Side-chain swaps in a nanobody designed against archaeal Rpo11

The target was the archaeal DNA-directed RNA polymerase subunit Rpo11.

Target sequence: MSREGKTLRLGLKNHSTTIIEPLIQELNQNEDVEYCRYIVDHPDLDDPYLEVRVRNGTPEEALKKASAAVGEYFSSISE

Starting nanobody, numbered sequentially along the chain: ELQLVESGGGLVQAGGSLTVSCAASGRIFLILFMGWSRQAPGKERELVAGIAANGKINYADTVKGRFTISRDNAKNTLYLQMNSLKPEDTAMYYCAALAILESGTLGEYWGQGTQVTVSG

Predicted starting complex, target first:
């Protein structure tokens, strides 16, 4: 985890793009979030990561607020 | 690294009650979601209950009114209280989490499961 001011960068492990997508969508709809991006710099060399930048508050607060979207998505696609 | 360890499964008579627990251990920064899924022989895995970091709780329709999910944030332990158990509730119960570790990794984690068997 790396933090530079209002920007938080998280490595991704054991993830499904299906679960990460609603998290990204919810974050990008938050007025306090400048952007949230899924990034793969070099697919051959690098693991993907998520970058979250906020205008106000902290990226951690924004992630907690968005967590409800993750739970609802789990409920709708769990089989 | 994050480990999820379930416990509390066992054999119980129909109409009875049972509580299963899931202890999360590791260098955890933030748990975004924890929940319980179950899988019976010959059936698909089903999410039965979940709790998000903002406190929102969801239940599958098949368990509403009978099951209660709760979490002790101080212990990073998830509970599922199961009442009015039916033979149809027989399944392996798995703990699941979406979490950010202190290492900076966001990941999806699953336990090995605990068996709940309802007879009668």
């Amino acid at each position: 985890m790396s933090r530079e001011g209002k920007t938080l960068r998280l490595g991704l492990k054991n993830h499904s793009t299906t679960i990460i997508e609603p998290l990204i969508q919810e974050l990008n709809q938050n007025e306090d979030v400048e952007y949230c991006r899924y990034i793969v710099d070099h697919p051959d060399l690098d693991d993907p990561y998520l970058e979250v930048r906020v205008r106000n508050g902290t990226p951690e607060e924004a992630l907690k607020k968005a967590s409800a979207a993750v739970g609802e998505y789990f409920s709708s696609i769990s089989e | 690294e994050l480990q999820l360890v379930e416990s509390g499964g066992g054999l119980v008579q129909a109409g009875g009650s049972l509580t299963v627990s899931c202890a999360a251990s590791g260098r955890i920064f933030l748990i975004l979601f924890m929940g319980w899924s179950r899988q019976a022989p010959g059936k698909e895995r089903e999410l039965v209950a979940g709790i998000a970091a903002n406190g929102k709780i969801n239940y599958a329709d098949t368990v509403k009114g009978r099951f209660t999910i709760s979490r002790d944030n101080a212990k990073n332990t998830l509970y599922l209280q199961m009442n009015s158990l039916k033979p149809e509730d027989t399944a392996m119960y798995y703990c699941a989490a979406l979490a950010i570790l202190e290492s900076g990794t966001l990941g999806e984690y699953w336990g090995q499961g605990t068996q709940v068997t309802v007879s009668g």

All structures and binding effects described here were predicted by a model, not measured in experiments.

1. Ala52Lys was predicted to diminish binding relative to the starting design, which remained the running best. Ala52, in the binder's CDR2 loop, had rested against Ser67 in a target helix. The mutant could not be placed reliably on the target, possibly because a long, charged side chain did not fit where a methyl group had sat.

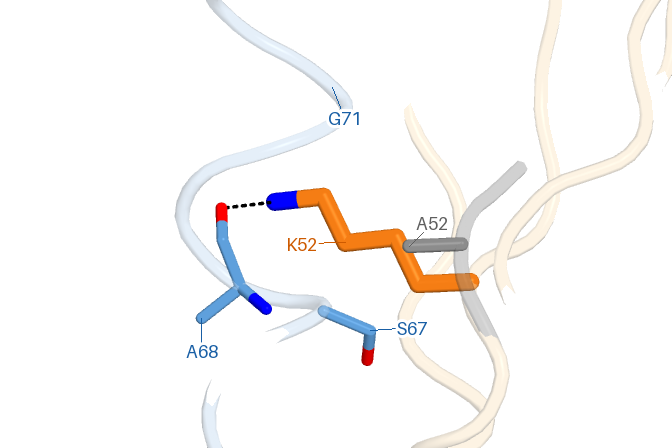
Ala52Lys, with the old side chain in gray, the new one in orange and target residues Ser67, Ala68 and Gly71 in blue. These views use one predicted model apiece and draw its polar contacts as dashes; some don't hold up in repeat predictions, and the text doesn't count them.

2. With Ala52Asn/Leu106Asn, computed binding went down sharply. In CDR3, Leu106 had lain against target Leu12 and formed backbone hydrogen bonds with target Gly11 and Lys13. No dependable complex emerged for the mutant. An amide could have crowded the helix at position 52 or been poorly suited to the nonpolar contact at 106, but the effects were not separable.

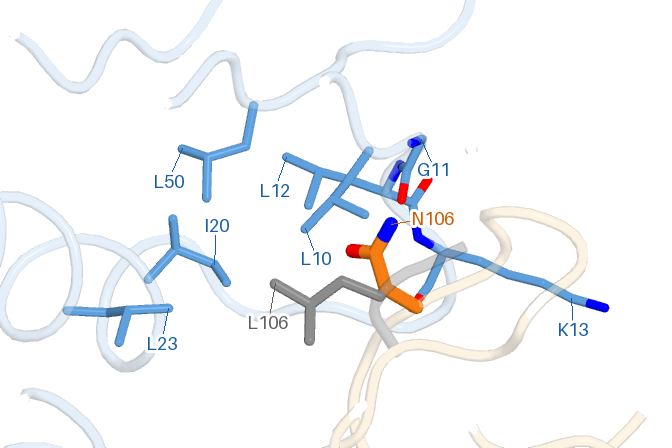
Leu106Asn laid onto the earlier design's pose, with target Leu10, Gly11, Leu12 and Lys13.

3. Phe33His left computed binding essentially unchanged. Histidine at this CDR1 position covered target Gly71 and Phe74 as phenylalanine had, and binder Leu98 gained a contact with the same Phe74. Either flat ring apparently suited the helix surface left open by glycine. The swap was not kept.

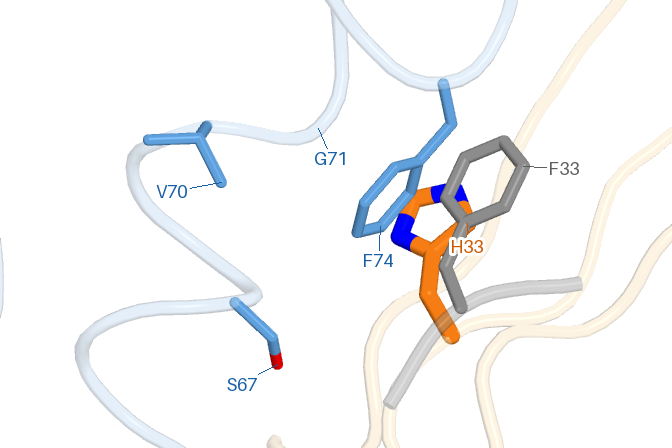
Phe33His with target Ser67, Val70, Gly71 and Phe74.

4. The Phe33Tyr/Ala52Lys mutant was far less likely to bind, by the model. The original residues had met target Ser67, Gly71 and Phe74 along one helix face, whereas the mutant had no well-defined placement. The loss exceeded that from Ala52Lys alone, suggesting that the tyrosine hydroxyl was a further burden, at least alongside the lysine.

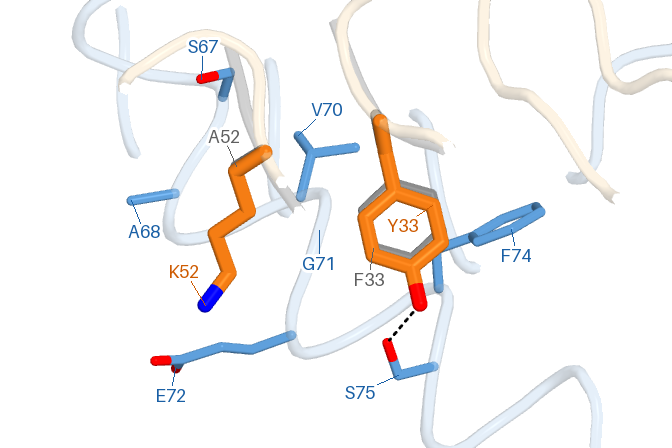
Phe33Tyr/Ala52Lys with target residues including Ser67, Gly71 and Phe74.

5. Asn58Glu/Glu102Pro performed on a par with the running best in silico and was set aside. In CDR2, Asn58 had only grazed the target, and glutamate there brought a negative charge near target Glu72. A similar repulsion between binder Glu44 and target Glu79 disappeared, perhaps compensating. In CDR3, Pro102 brushed target Met1, where Glu102 had made no lasting contact.

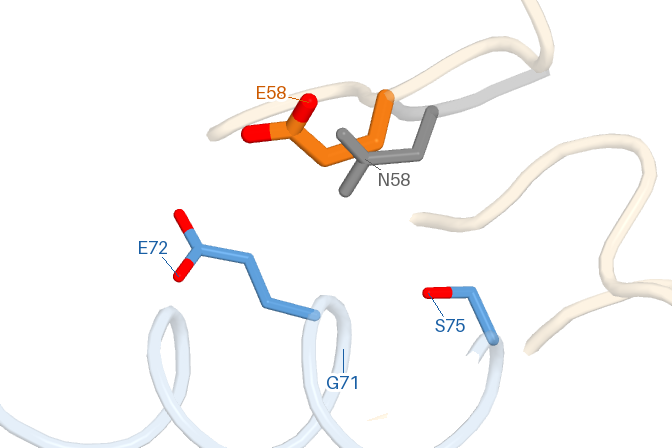
Asn58Glu with target Gly71, Glu72 and Ser75.

6. Asn54Phe/Leu106Gly made little difference to predicted binding and was not retained. In CDR2, Phe54 leaned on target Lys64, which asparagine had scarcely reached. Gly106 lost the contact with target Leu12 but preserved the backbone bonds to target Gly11 and Lys13. The binder also shifted, bringing its Phe33 onto target Ile19 and its Leu98 onto target Leu23 while breaking its Ser103 bond to target Met1. Gains and losses may have cancelled.

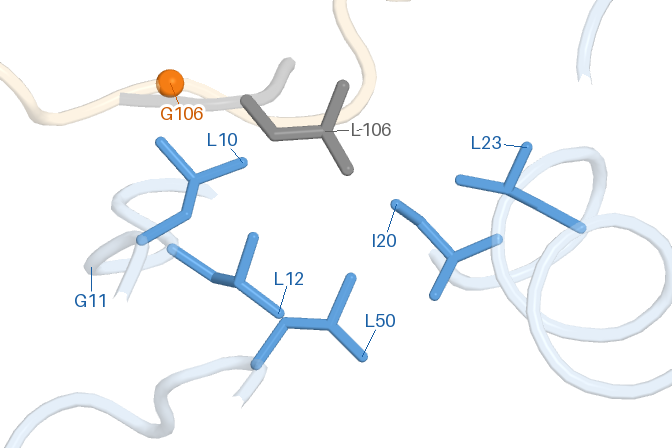
Leu106Gly with target Leu10, Gly11, Leu12 and Leu23.

7. Asn54Asp was about as likely to bind as the running best, by the model, and was not adopted. Like asparagine, aspartate only skimmed target Lys64 and Ala68. It formed no salt bridge with the lysine, perhaps because it was too short.

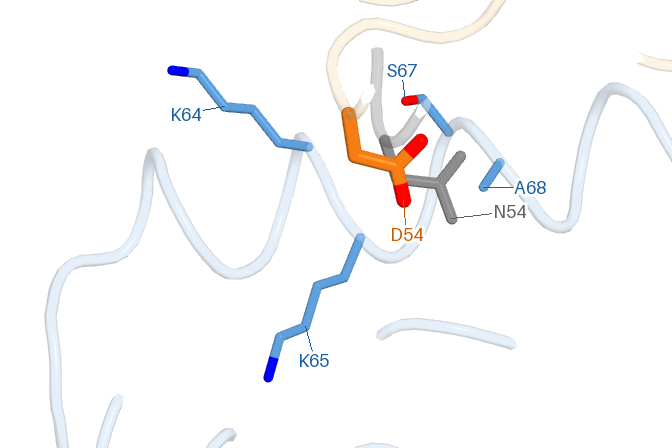
Asn54Asp with target Lys64, Lys65, Ser67 and Ala68.

8. Phe29Tyr was predicted to boost binding and became the running best. The CDR1 ring still lay against target Met1 and Glu60, and it now also formed a hydrogen bond to Glu60. A tyrosine hydroxyl is a good donor for a carboxylate, so the gain plausibly came from adding a polar bond without giving up packing.

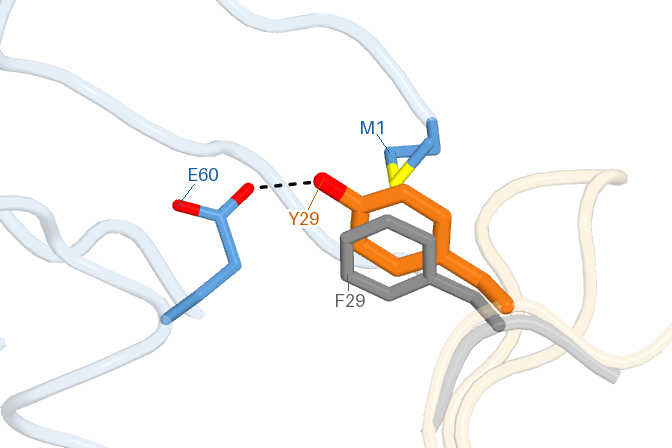
Phe29Tyr with target Met1 and Glu60.

9. Leu30Ile/Asn54Tyr outperformed the running best in silico, and both swaps were carried forward. In CDR1, Ile30 kept leucine's contact with target Lys64 and also reached target Glu60. Tyr54 replaced a glancing contact with packing against target Lys64 and Lys65, and binder Leu32 also closed onto Lys64. Lysine's long hydrocarbon stem offers a good surface for aliphatic and aromatic groups, so either swap could have contributed.

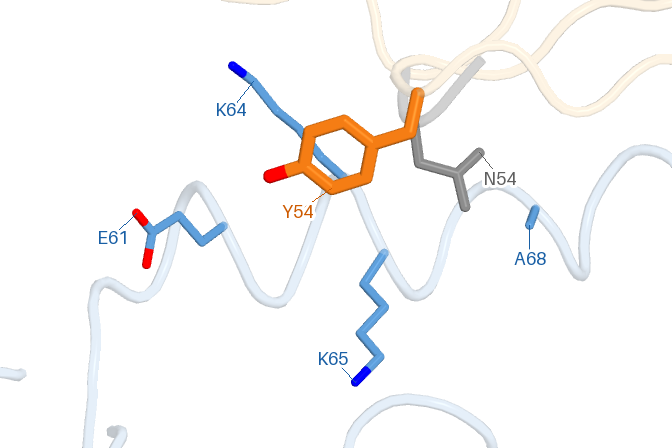
Asn54Tyr with target Glu61, Lys64, Lys65 and Ala68.

10. For Leu32Trp/Ala53Thr, computed binding went down steeply. Trp32 in CDR1 still touched target Leu63 and Ser67, but Thr53 in CDR2 came away from the target. Both positions lost their packing on target Lys64 and their backbone hydrogen bonds to Ser67. The binder moved, and its Tyr29 parted from target Met1 and Glu60. Extra bulk at one or both sites probably prevented a close approach to the helix.

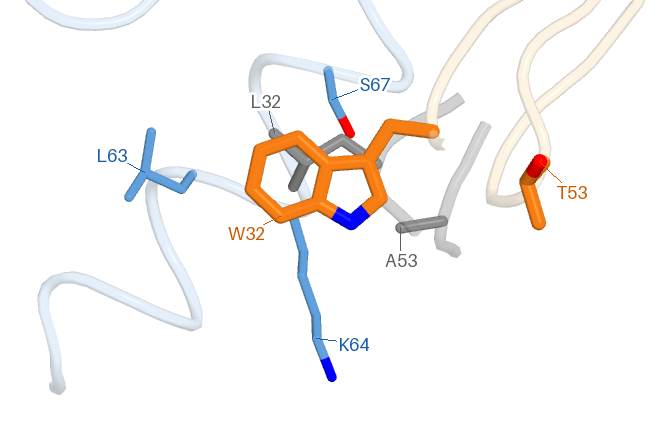
Leu32Trp/Ala53Thr with target Leu63, Lys64 and Ser67.

11. Ser103Met had no appreciable effect on computed binding, and serine stayed. Both residues at this CDR3 position bonded to target Met1 backbone to backbone. The longer side chain found no additional partner, which likely explained the indifference.

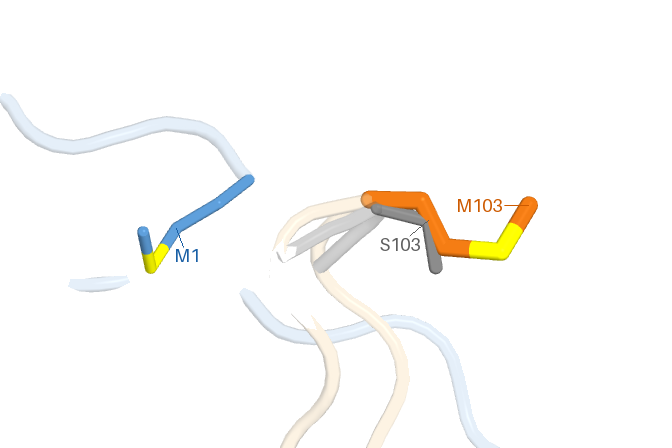
Ser103Met with target Met1.

12. Tyr29Phe/Asn58Asp roughly matched the running best in silico and did not replace it. Phe29 kept the packing on target Met1 and Glu60 without the hydrogen bond. Asp58 gave up asparagine's contact with target Gly71 and only brushed target Ala68, while binder Glu108 picked up target Ser16. Given the earlier benefit of tyrosine, the contacts did not clearly explain the tie.

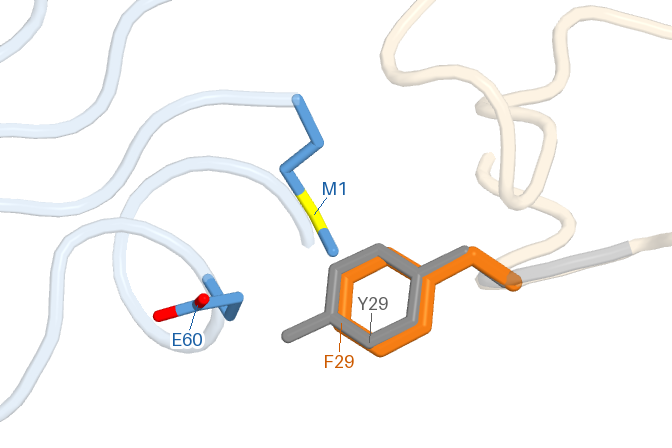
Tyr29Phe with target Met1 and Glu60.

13. Leu106Arg was predicted to diminish binding greatly. Leucine had nestled against target Leu10 and Leu12 while its backbone paired with target Gly11 and Lys13, and the model found no convincing arrangement with arginine. Because glycine had been tolerated in mutant 6, albeit with a second swap, the likelier problem was a bulky charge on a hydrophobic patch rather than the mere absence of leucine.

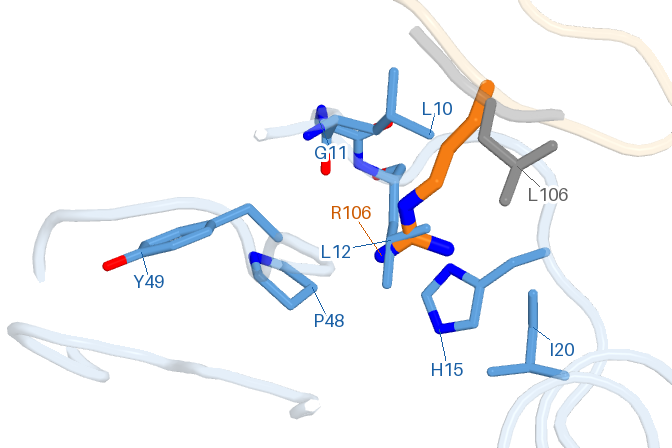
Leu106Arg laid onto the earlier design's pose, with target Leu10, Gly11, Leu12 and Ile20.

14. Ala53Gln/Glu108Arg underperformed the running best in silico. Gln53 still met target Lys64 but lost the backbone hydrogen bond to target Ser67. In CDR3, Arg108 retained the backbone bond to target Asn14 and the contact with target Ile19, and added target Phe74. As in mutant 10, enlarging residue 53 coincided with losing the Ser67 bond, although the charge reversal at 108 might also have been costly.

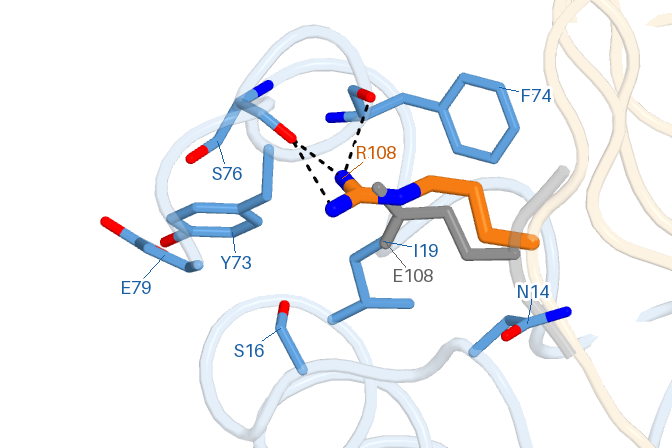
Glu108Arg with target Asn14, Ser16, Ile19 and Phe74.

15. With Tyr59Leu/Gly104Leu, computed binding went up, and both swaps entered the running best. Gly104 in CDR3 had offered only a backbone bond to target Gly11. Leucine kept it, added one to target Met1 and settled against target Met1, Ser2 and Leu8, while binder Tyr29 lost its Met1 contact. In CDR2, Tyr59 had hardly reached target Ser75, and Leu59 made no consistent contact. The new packing offered a plausible explanation, but neither swap was tested alone.

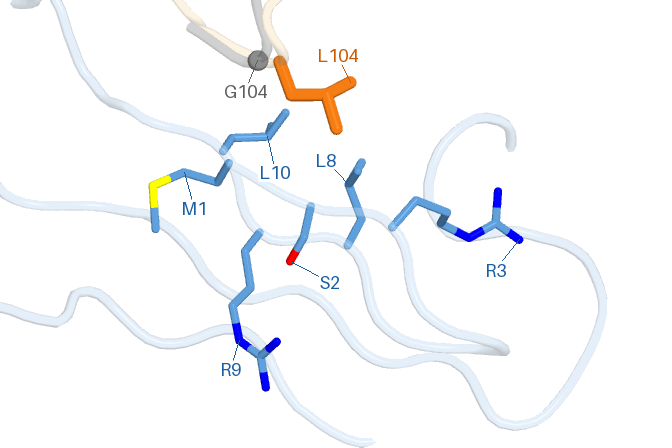
Gly104Leu with target Met1, Ser2, Leu8 and Leu10.

16. The Tyr29Leu/Tyr54Asn mutant was less likely to bind than the running best, by the model. Leu29 lost both the packing and the hydrogen bond with target Glu60. Asn54 made only marginal contacts where tyrosine had covered target Lys64 and Lys65. One or both rings therefore seemed to provide reach that the smaller residues lacked.

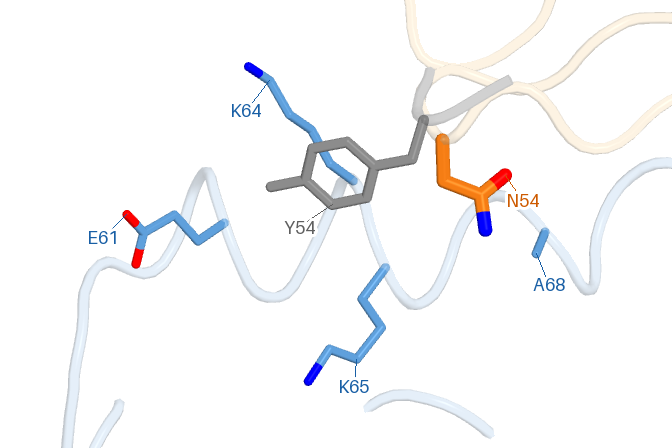
Tyr54Asn with target Glu61, Lys64, Lys65 and Ala68.

17. Tyr29Phe/Leu104Gly was predicted to diminish binding. Phe29 regained target Met1 but could not hydrogen-bond to target Glu60. Gly104 kept only the backbone bond to target Gly11, surrendering the contacts with target Met1, Ser2 and Leu8. The tolerance of Tyr29Phe in mutant 12 hinted that Leu104 mattered here, though the different backgrounds left this uncertain.

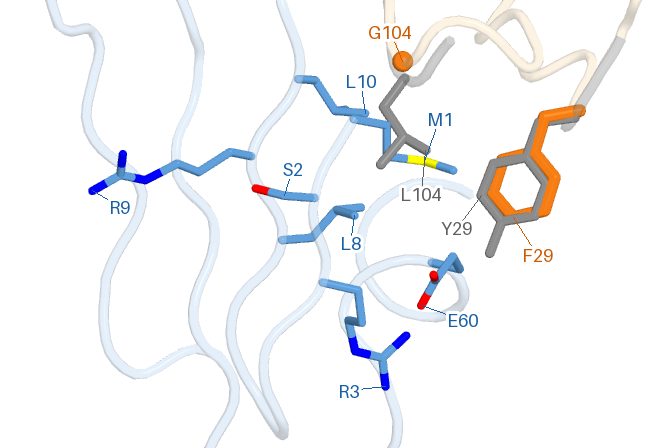
Tyr29Phe/Leu104Gly with target Met1, Ser2, Leu8 and Glu60.

18. Ile30Tyr/Leu104Tyr underperformed in silico, leaving the running best in place. Tyr30 touched target Glu60 and Lys64 as isoleucine had. Tyr104 spread further than leucine, onto target Arg3 and Leu10, but lost the backbone bond to target Met1. Target Ser67 also lost its packing with binder Leu32 and its hydrogen bond with binder Ala53. One or both larger side chains may have gained surface at the expense of a close fit.

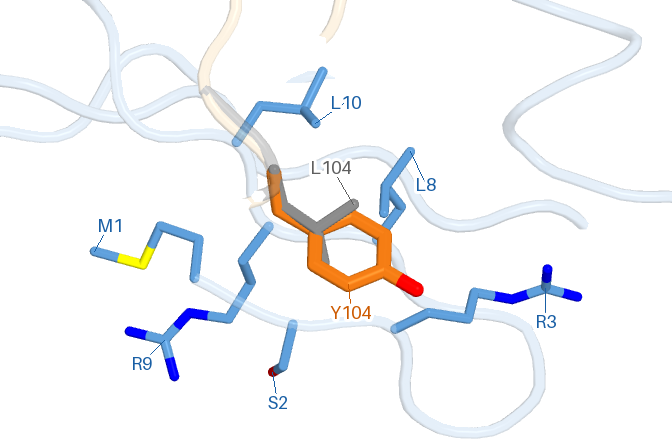
Leu104Tyr with target Met1, Ser2, Arg3, Leu8 and Leu10.

The best design overall was mutant 15, which carried Phe29Tyr/Leu30Ile/Asn54Tyr/Tyr59Leu/Gly104Leu. It far outperformed the starting nanobody in silico, and its interface was predicted with confidence.

Final sequence: ELQLVESGGGLVQAGGSLTVSCAASGRIYIILFMGWSRQAPGKERELVAGIAAYGKINLADTVKGRFTISRDNAKNTLYLQMNSLKPEDTAMYYCAALAILESLTLGEYWGQGTQVTVSG

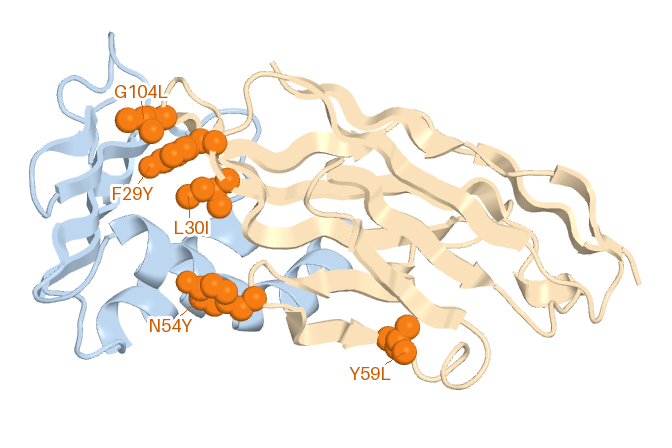
The final complex, with the target in pale blue, the binder in pale orange and side chains that differ from the start as orange spheres.

Taken together, the predictions favored a binder that gripped two parts of Rpo11. Along the target helix from Glu60 to Ser75, they favored a tyrosine at binder position 29 to hydrogen-bond with target Glu60, the only gain traced to a single swap. They also favored an aliphatic residue at 30 combined with an aromatic one at 54, around target Lys64 and Lys65. Binder Leu32, Ala52 and Ala53 sat close to target Ser67 and were best left at their original size. A flat ring at 33, either phenylalanine or histidine, served to cover target Gly71 and Phe74.

Along the target's N-terminal strands, the predictions favored CDR3 backbone hydrogen bonds from positions 103, 104 and 106 to target Met1, Gly11 and Lys13. Medium-sized hydrophobic side chains accompanied these bonds, with binder Ile100, Leu104 and Leu106 covering target Leu8, Leu10 and Leu12. The changes to avoid, by the model, were lysine at 52 and arginine at 106. On the weaker evidence of paired swaps, the predictions also disfavored asparagine at either site, extra bulk at 32 or 53, removing the rings at both 29 and 54, and placing tyrosines at both 30 and 104.